A phenylalanine on one of the target's helices sat in the midst of the binding site, with side chains from the binder's loops gathered around its ring. The target was an ATP-binding protein, or possibly one domain of it, and the binder was a nanobody.

Target sequence: MSEKLVIRKEATLEELDSILDAVEDFGEREDWPPAVLFKAKLAIEEMGINVAKHGRVDKAPHIEITVTSDPDALTIGIEDDGRPFDPLHDAPPPDLTSPIEDRPIGGLGIHFVREMMDEMTYRHEDGKNCLALTLNRVE

Starting nanobody sequence: QVQLQESGGGLVQPGGSLRLSCAASGDIFSIYALGWYRQSPGKQRELVATINIYGRTFHVYSVKGRFTISRENAKNAWYLQMNSLKPEDTGVYYCHAMFLSASESWGQGTQVTVSS

Predicted structure:
């Protein structure tokens, strides 16, 4: 049986904290392996930071996070109404040569999410960035 | 390649404290997230706590408020401060690193025993 969590917030760092708390509670109720929950939260954090950074308008963009929990996989949908940004093609290459404390925030995480997810797709539809992430439950 | 070595395990009374340390050698700049796992007798290895490059920590429910993960970049080390220890915290604790490539490295493990 599929279970779903839907969260709609402004894409700010404060709201991201509440989103991550809700995902943690959901994953615990769904009995996700902690490593899978960690990966899901990390992906949502990285993409949420990118939405917040790309929403340089008069107000923060809105973000909608949909987490669908199935026995063999989970799917994370991330939609925002910010400026178009395709994380699969627009993200800069990571800096692997500097100490971690010297690196720009957000420059490395998108590439890590791409490697960590079993599937990641992007489309821009009806003025929204729509990202879909899949993480298999490989306990 | 990165190699990880744990230390700080031991025998402690219930309610006591321990601090586990992990020392990393090799190409530490490729590490994206650091963590601690444990394996209790008769159970599979389970995540305990993580810290990512942004400093955001994650602690599993059973250790929230009692354990704290931290890192010390100057020493290429990270730590697990374990307070208010319980017998169910007994197990082998492994430090863990996730790399930007999504590959992983594991330490050899350090025994923690909580017993009167």
């Amino acid at each position: 049986m599929s279970e779903k969590l839907v969260i709609r917030k402004e894409a700010t760092l404060e709201e991201l904290d509440s989103i991550l708390d809700a995902v943690e509670d959901f994953g615990e109720r769904e009995d996700w392996p902690p490593a899978v929950l960690f990966k899901a939260k990390l992906a949502i954090e990285e993409m949420g930071i990118n939405v917040a950074k790309h929403g340089r308008v008069d107000k923060a963009p809105h973000i909608e996070i949909t987490v669908t929990s199935d026995p063999d996989a989970l799917t994370i949908g991330i939609e925002d109404d910010g400026r178009p940004f395709d994380p699969l093609h627009d993200a800069p290459p990571p800096d692997l040569t500097s100490p971690i404390e010297d690196r720009p925030i957000g420059g490395l995480g998108i590439h890590f999410v791409r490697e960590m997810m079993d599937e990641m797709t992007y489309r821009h539809e009806d003025g929204k960035n729509c990202l879909a992430l899949t993480l298999n439950r490989v306990e | 390649q990165v190699q990880l070595q744990e230390s700080g395990g031991g025998l402690v009374q219930p309610g006591g404290s321990l601090r586990l340390s992990c020392a990393a050698s090799g190409d530490i700049f490729s590490i994206y997230a650091l963590g601690w796992y444990r394996q209790s007798p008769g159970k599979q290895r389970e995540l305990v706590a993580t810290i990512n490059i942004y400093g955001r920590t994650f602690h599993v429910y059973s250790v929230k408020g009692r354990f704290t993960i931290s890192r010390e970049n100057a020493k290429n080390a990270w730590y697990l401060q374990m307070n208010s220890l319980k017998p169910e915290d007994t197990g082998v604790y492994y430090c863990h690193a996730m790399f930007l490539s999504a590959s992983e490295s594991w330490g050899q493990g350090t025994q923690v025993t909580v017993s009167s």

Every structure and outcome here was computed rather than measured, so the effects on binding may be mistaken. Residues are numbered sequentially along each chain, not by an antibody scheme.

That phenylalanine, F38, met the binder's A33, T50 and M98. Around it, the target offered hydrophobic residues such as L42, L108 and F112, and acidic ones including D17, E24, E45 and E46. The nanobody used all three CDR loops and some framework. Each candidate was made from the current lead, initially this starting design, and compared with it.

The first candidate combined F58E in CDR2 with F99L in CDR3, and was predicted to be harmful. The binder's F58 had rested against the target's E24, L37 and K41, while its F99 only grazed the target's F112. The mutant could not be placed reliably. Trading a ring for a negative charge beside E24 was a plausible cause, though the two mutations were not separated.

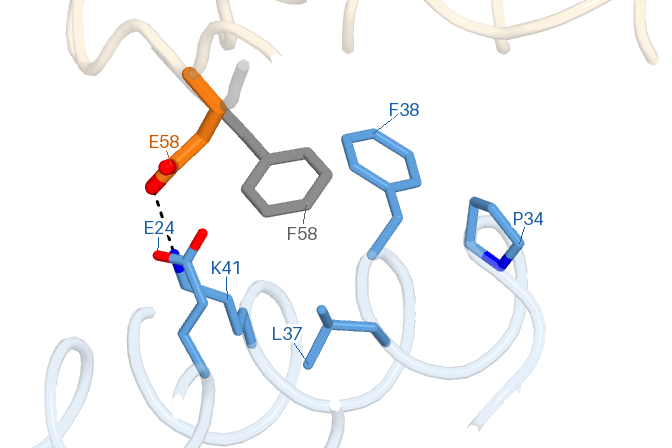
F58E near the target's E24, L37 and K41, with the old side chain gray, the new one orange and target residues blue. Dashes in these pictures mark polar contacts in a single prediction; the description keeps to bonds found in a majority of the models.

N52S and R56M, both in CDR2, made a candidate far more likely to bind, by the model. The binder's S52 kept the hydrogen bond that asparagine had made to the target's E45. M56 gave up arginine's salt bridges to the target's D17 and E45 and lay against K41, L42 and E45, while the binder's T57 gained a backbone hydrogen bond to K41. The loop may have seated better with a smaller residue at 52 and an uncharged one at 56, but neither could claim the credit alone. This became the current lead.

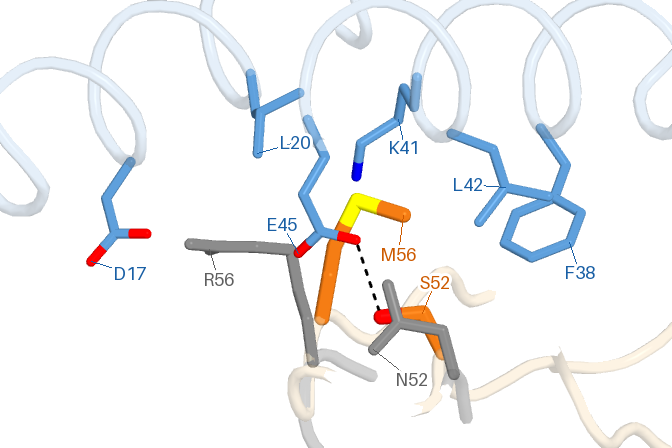
R56M and N52S with the target's D17, L20, K41, L42 and E45.

Pairing S30D in CDR1 with S52A in CDR2 was predicted to be harmful. The binder's position 30 hardly reached the target with either side chain. Alanine at 52, having no hydroxyl, lost the hydrogen bond to the target's E45, and the binder's Y54 lost its own to E46. That weakened polar network seemed the likelier explanation.

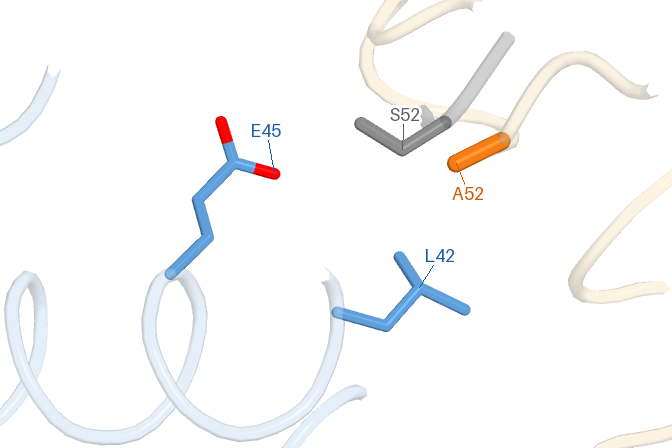
S52A beside the target's L42 and E45.

F58Y on its own was predicted to be helpful. Before and after, the binder's ring lay against the target's E24, P34, L37 and F38, so the contacts did not explain the gain. The added hydroxyl may have suited the polar edge of this patch. Y58 joined S52 and M56 in the current lead.

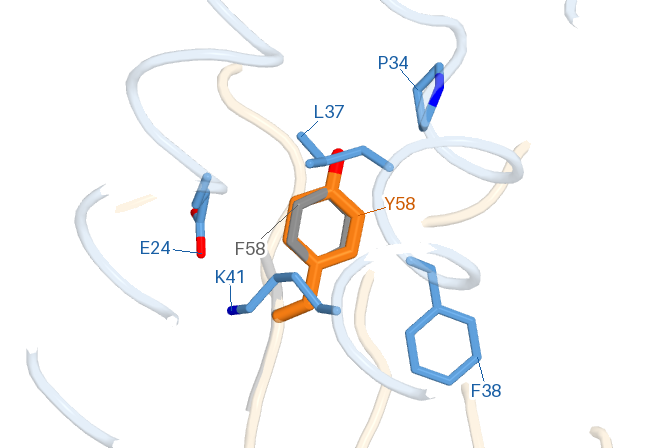
F58Y among the target's E24, P34, L37, F38 and K41.

With T57S and Y58R in CDR2, the nanobody was much less likely to bind, by the model, and no dependable complex emerged. The binder's T57 had bonded to the target's K41 through its backbone, which serine could in principle still do. Suspicion therefore fell more on arginine, which replaced the ring covering the target's P34, L37 and F38 with a charge.

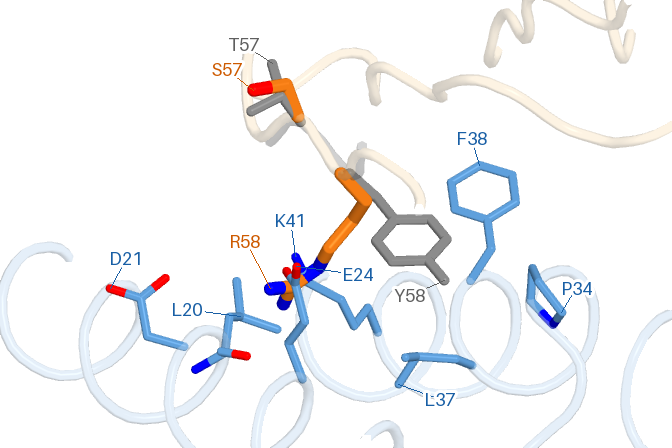
Y58R and T57S laid onto the earlier design's pose, near the target's E24, L37, F38 and K41.

The CDR1 mutation F29P was predicted to be very harmful. The binder's F29 had leaned on the target's T97, S98 and P99 and made a backbone hydrogen bond to R103. With proline, the binder's position became uncertain. Proline lacks a backbone NH and restricts the chain, so it may have distorted CDR1 as well as removing the ring.

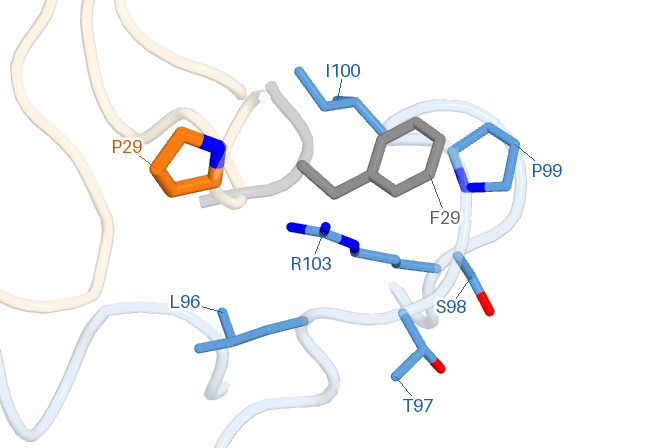
F29P laid onto the earlier design's pose, near the target's T97, S98, P99 and R103.

Y54L, in CDR2, left the candidate far less likely to bind, by the model. The binder's tyrosine had fitted against the target's E45, E46, I49 and G106 and hydrogen-bonded to E46. Leucine only brushed the first three, and the bond from the binder's S52 to E45 disappeared too. A short, purely hydrophobic side chain apparently served these glutamates poorly.

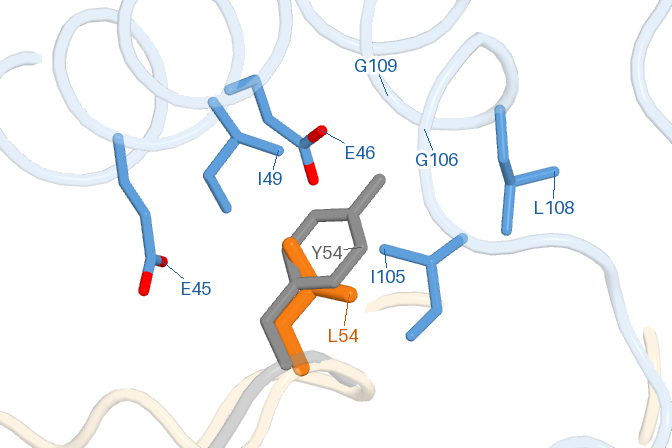
Y54L with the target's E45, E46, I49 and G106.

The next candidate carried F29Y and Y32L in CDR1, a combination predicted to be harmful. The binder's Y29 kept most of phenylalanine's contacts, losing only the target's T97. Its L32 still touched the target's L42 and F112, but lost tyrosine's contact with G109 and hydrogen bond to E46. The larger disturbance appeared to be at 32.

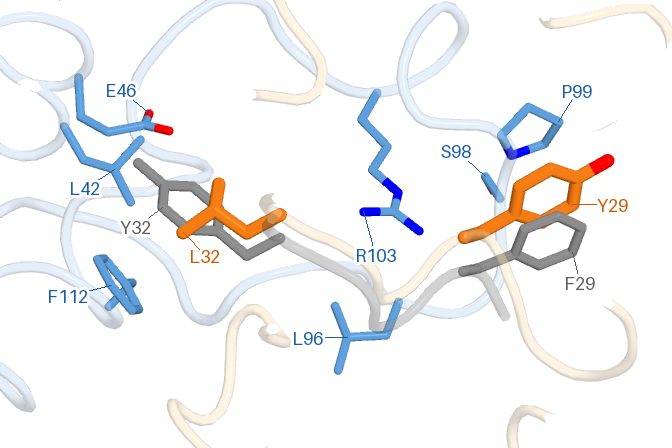
F29Y and Y32L with the target's L42, E46, S98, P99, R103 and F112.

Shortening a CDR3 side chain through L100V made binding less likely, by the model. Valine touched the target's L96 and L108 just as leucine had, although the binder's M98 lost contact with the target's F38. The smaller residue may have filled the space less well or shifted the loop.

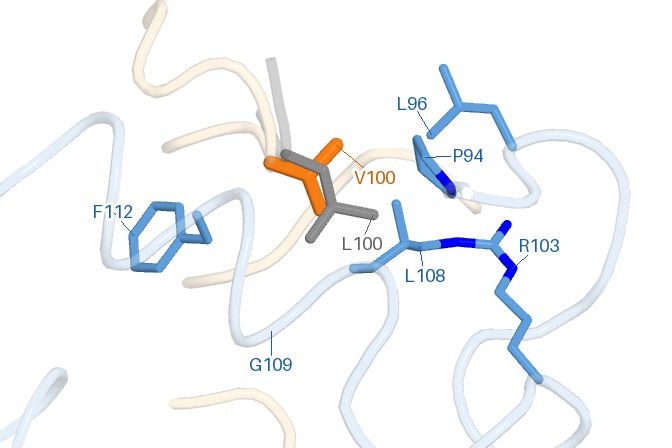
L100V near the target's L96, L108 and F112.

F29Y together with Y32M was predicted to be harmless, scarcely differing from the current lead, which stayed in place. The binder's M32 made no bond to the target's E46 but reached L108 and F112, and the binder's A102 traded the target's F112 for M116. Since the L32 candidate also carried Y29, methionine appeared to suit position 32 better than leucine. Its longer, flexible chain may have made up for the missing hydrogen bond.

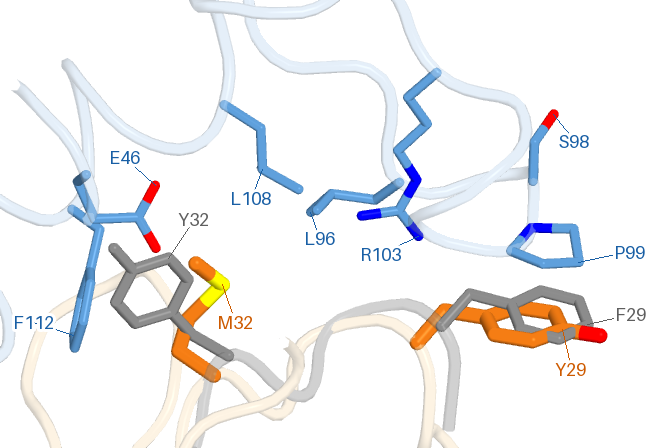
F29Y and Y32M with the target's E46, P99, R103, L108 and F112.

For Y54N with Y58L, both in CDR2, the predicted effect was harmful. The binder's N54 hydrogen-bonded to the target's E45 and E46 but no longer covered I49 or G106, and S52 lost its bond to E45. The binder's L58 kept the same neighbors as tyrosine. Polar bonds at 54 perhaps could not replace a ring, though the change at 58 may also have cost something.

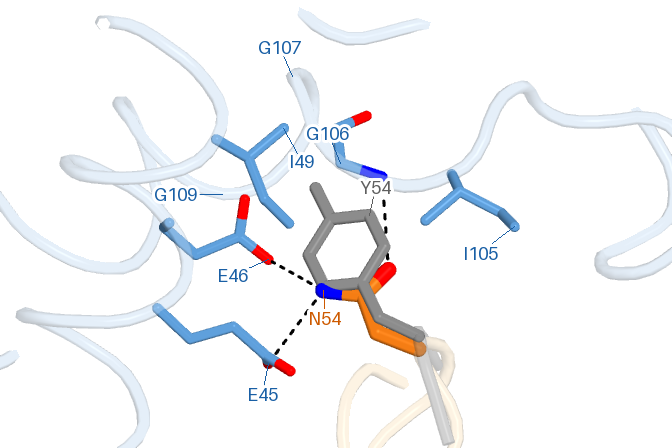
Y54N with the target's E45, E46, I49 and G106.

A candidate bearing I53R and Y58F in CDR2 was less likely to bind, by the model. Arginine kept isoleucine's contact with the target's I100 but lost L108, and F58 touched the same residues as tyrosine. Undoing the favorable F58Y mutation could have accounted for the decline, so the effect of arginine remained unclear.

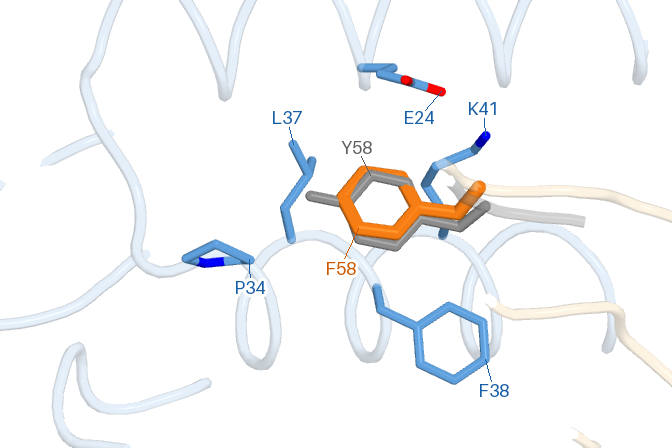
Y58F among the target's E24, P34, L37, F38 and K41.

Y32I, alone in CDR1, was predicted to be harmful. Isoleucine retained only the target's F112, giving up L42, G109 and the hydrogen bond to E46, while the binder's M98 slipped off the target's F38. As with leucine, a short branched chain seemed unable to span this part of the site.

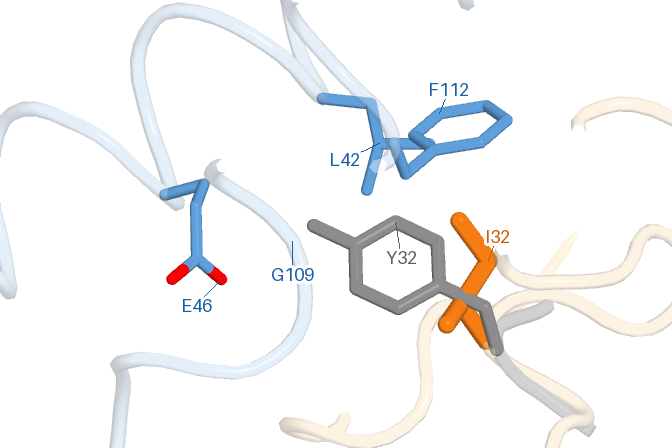
Y32I with the target's L42, E46, G109 and F112.

Combining Y54H in CDR2 with A102I in CDR3 lowered the likelihood of binding, by the model. Histidine preserved the hydrogen bond to the target's E46 and most of tyrosine's contacts, but missed G106. The binder's I102 met the target's F112 and E115, as alanine had, while its F29 lost the target's S98 and R103. Either the smaller ring or the bulkier CDR3 residue might have nudged the binder out of place.

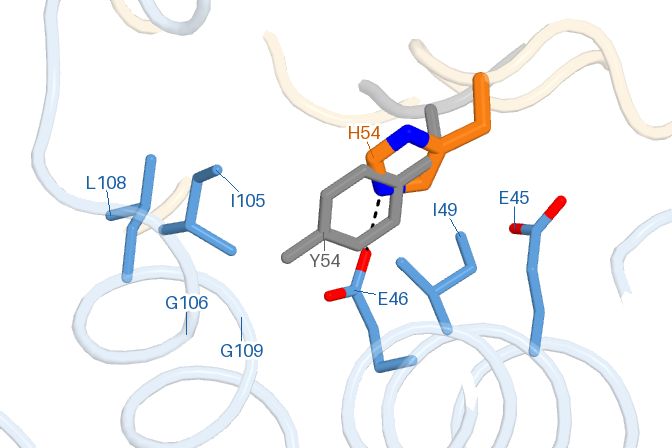
Y54H with the target's E45, E46, I49 and G106.

T57P and Y58W, adjacent in CDR2, were together predicted to be severely harmful, and the model found no trustworthy arrangement of the complex. Proline may have disrupted the binder's backbone where it bonded to the target's K41. Tryptophan may also have been too large for tyrosine's place against the target's P34, L37 and F38.

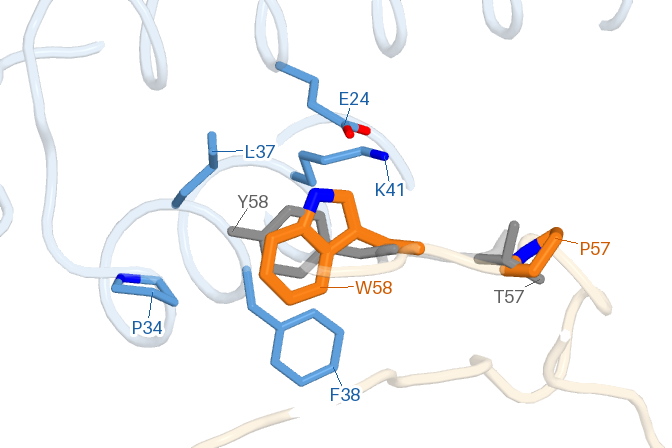
Y58W and T57P laid onto the earlier design's pose, near the target's P34, L37, F38 and K41.

Y32R in CDR1 and M56Y in CDR2 gave a candidate more likely to bind, by the model. The binder's R32 formed a salt bridge with the target's E46 and lay along L108 and F112, pairing methionine's kind of reach with a complementary charge. Its Y56 left the target's K41 and L42 for L16, D17 and L20, while still touching E45. The binder's M98 and A102 also reached the target's M116, although F29 lost its hold on S98, P99 and R103. Either mutation or both could have driven the gain, and the pair entered the current lead.

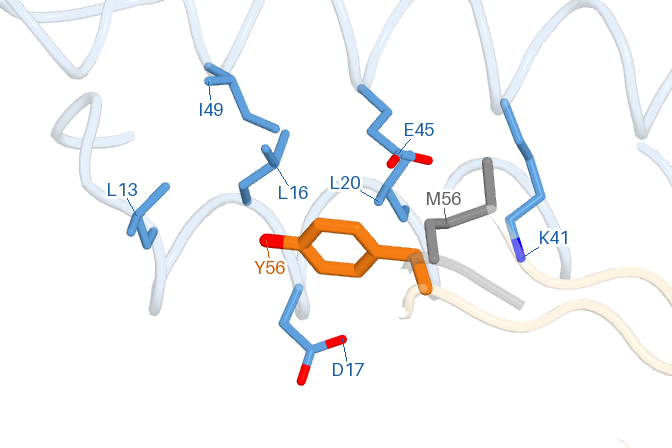
M56Y with the target's L16, D17, L20 and E45.

That candidate was the best overall, differing from the start by Y32R, N52S, R56Y and F58Y. Its interface was modelled with confidence, and it was predicted to be far more likely to bind than the starting nanobody.

Final sequence: QVQLQESGGGLVQPGGSLRLSCAASGDIFSIRALGWYRQSPGKQRELVATISIYGYTYHVYSVKGRFTISRENAKNAWYLQMNSLKPEDTGVYYCHAMFLSASESWGQGTQVTVSS

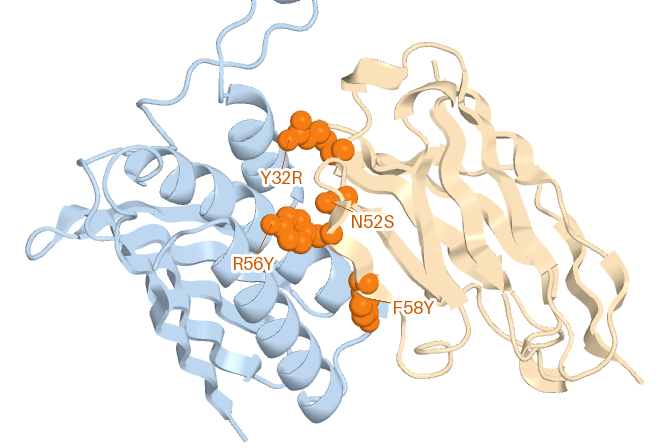
The whole final complex, with the target pale blue, the binder pale orange and side chains that differ from the start as orange spheres.

For this target, the predictions favored a binder that surrounded F38 and engaged the acidic pair E45 and E46. In CDR2, that meant a small hydrogen-bonding residue at 52 and tyrosine at 54, which supplied both a broad ring and a bond to E46. Tyrosine was also preferred at 58, over the target's P34, L37 and F38. The binder's position 56 did well with uncharged methionine or tyrosine, though each arrived with another mutation, and the backbone at 57 held the target's K41.

Toward the target's L108 and F112, the predictions favored long side chains: tyrosine, methionine or arginine at the binder's 32, with arginine able to pair with E46, and leucine over valine at its 100. They argued against short branched residues at 32, smaller side chains at 54 and proline at 29. More tentatively, because these changes came in pairs, they also discouraged alanine at 52, proline at 57, and a charge or tryptophan at 58.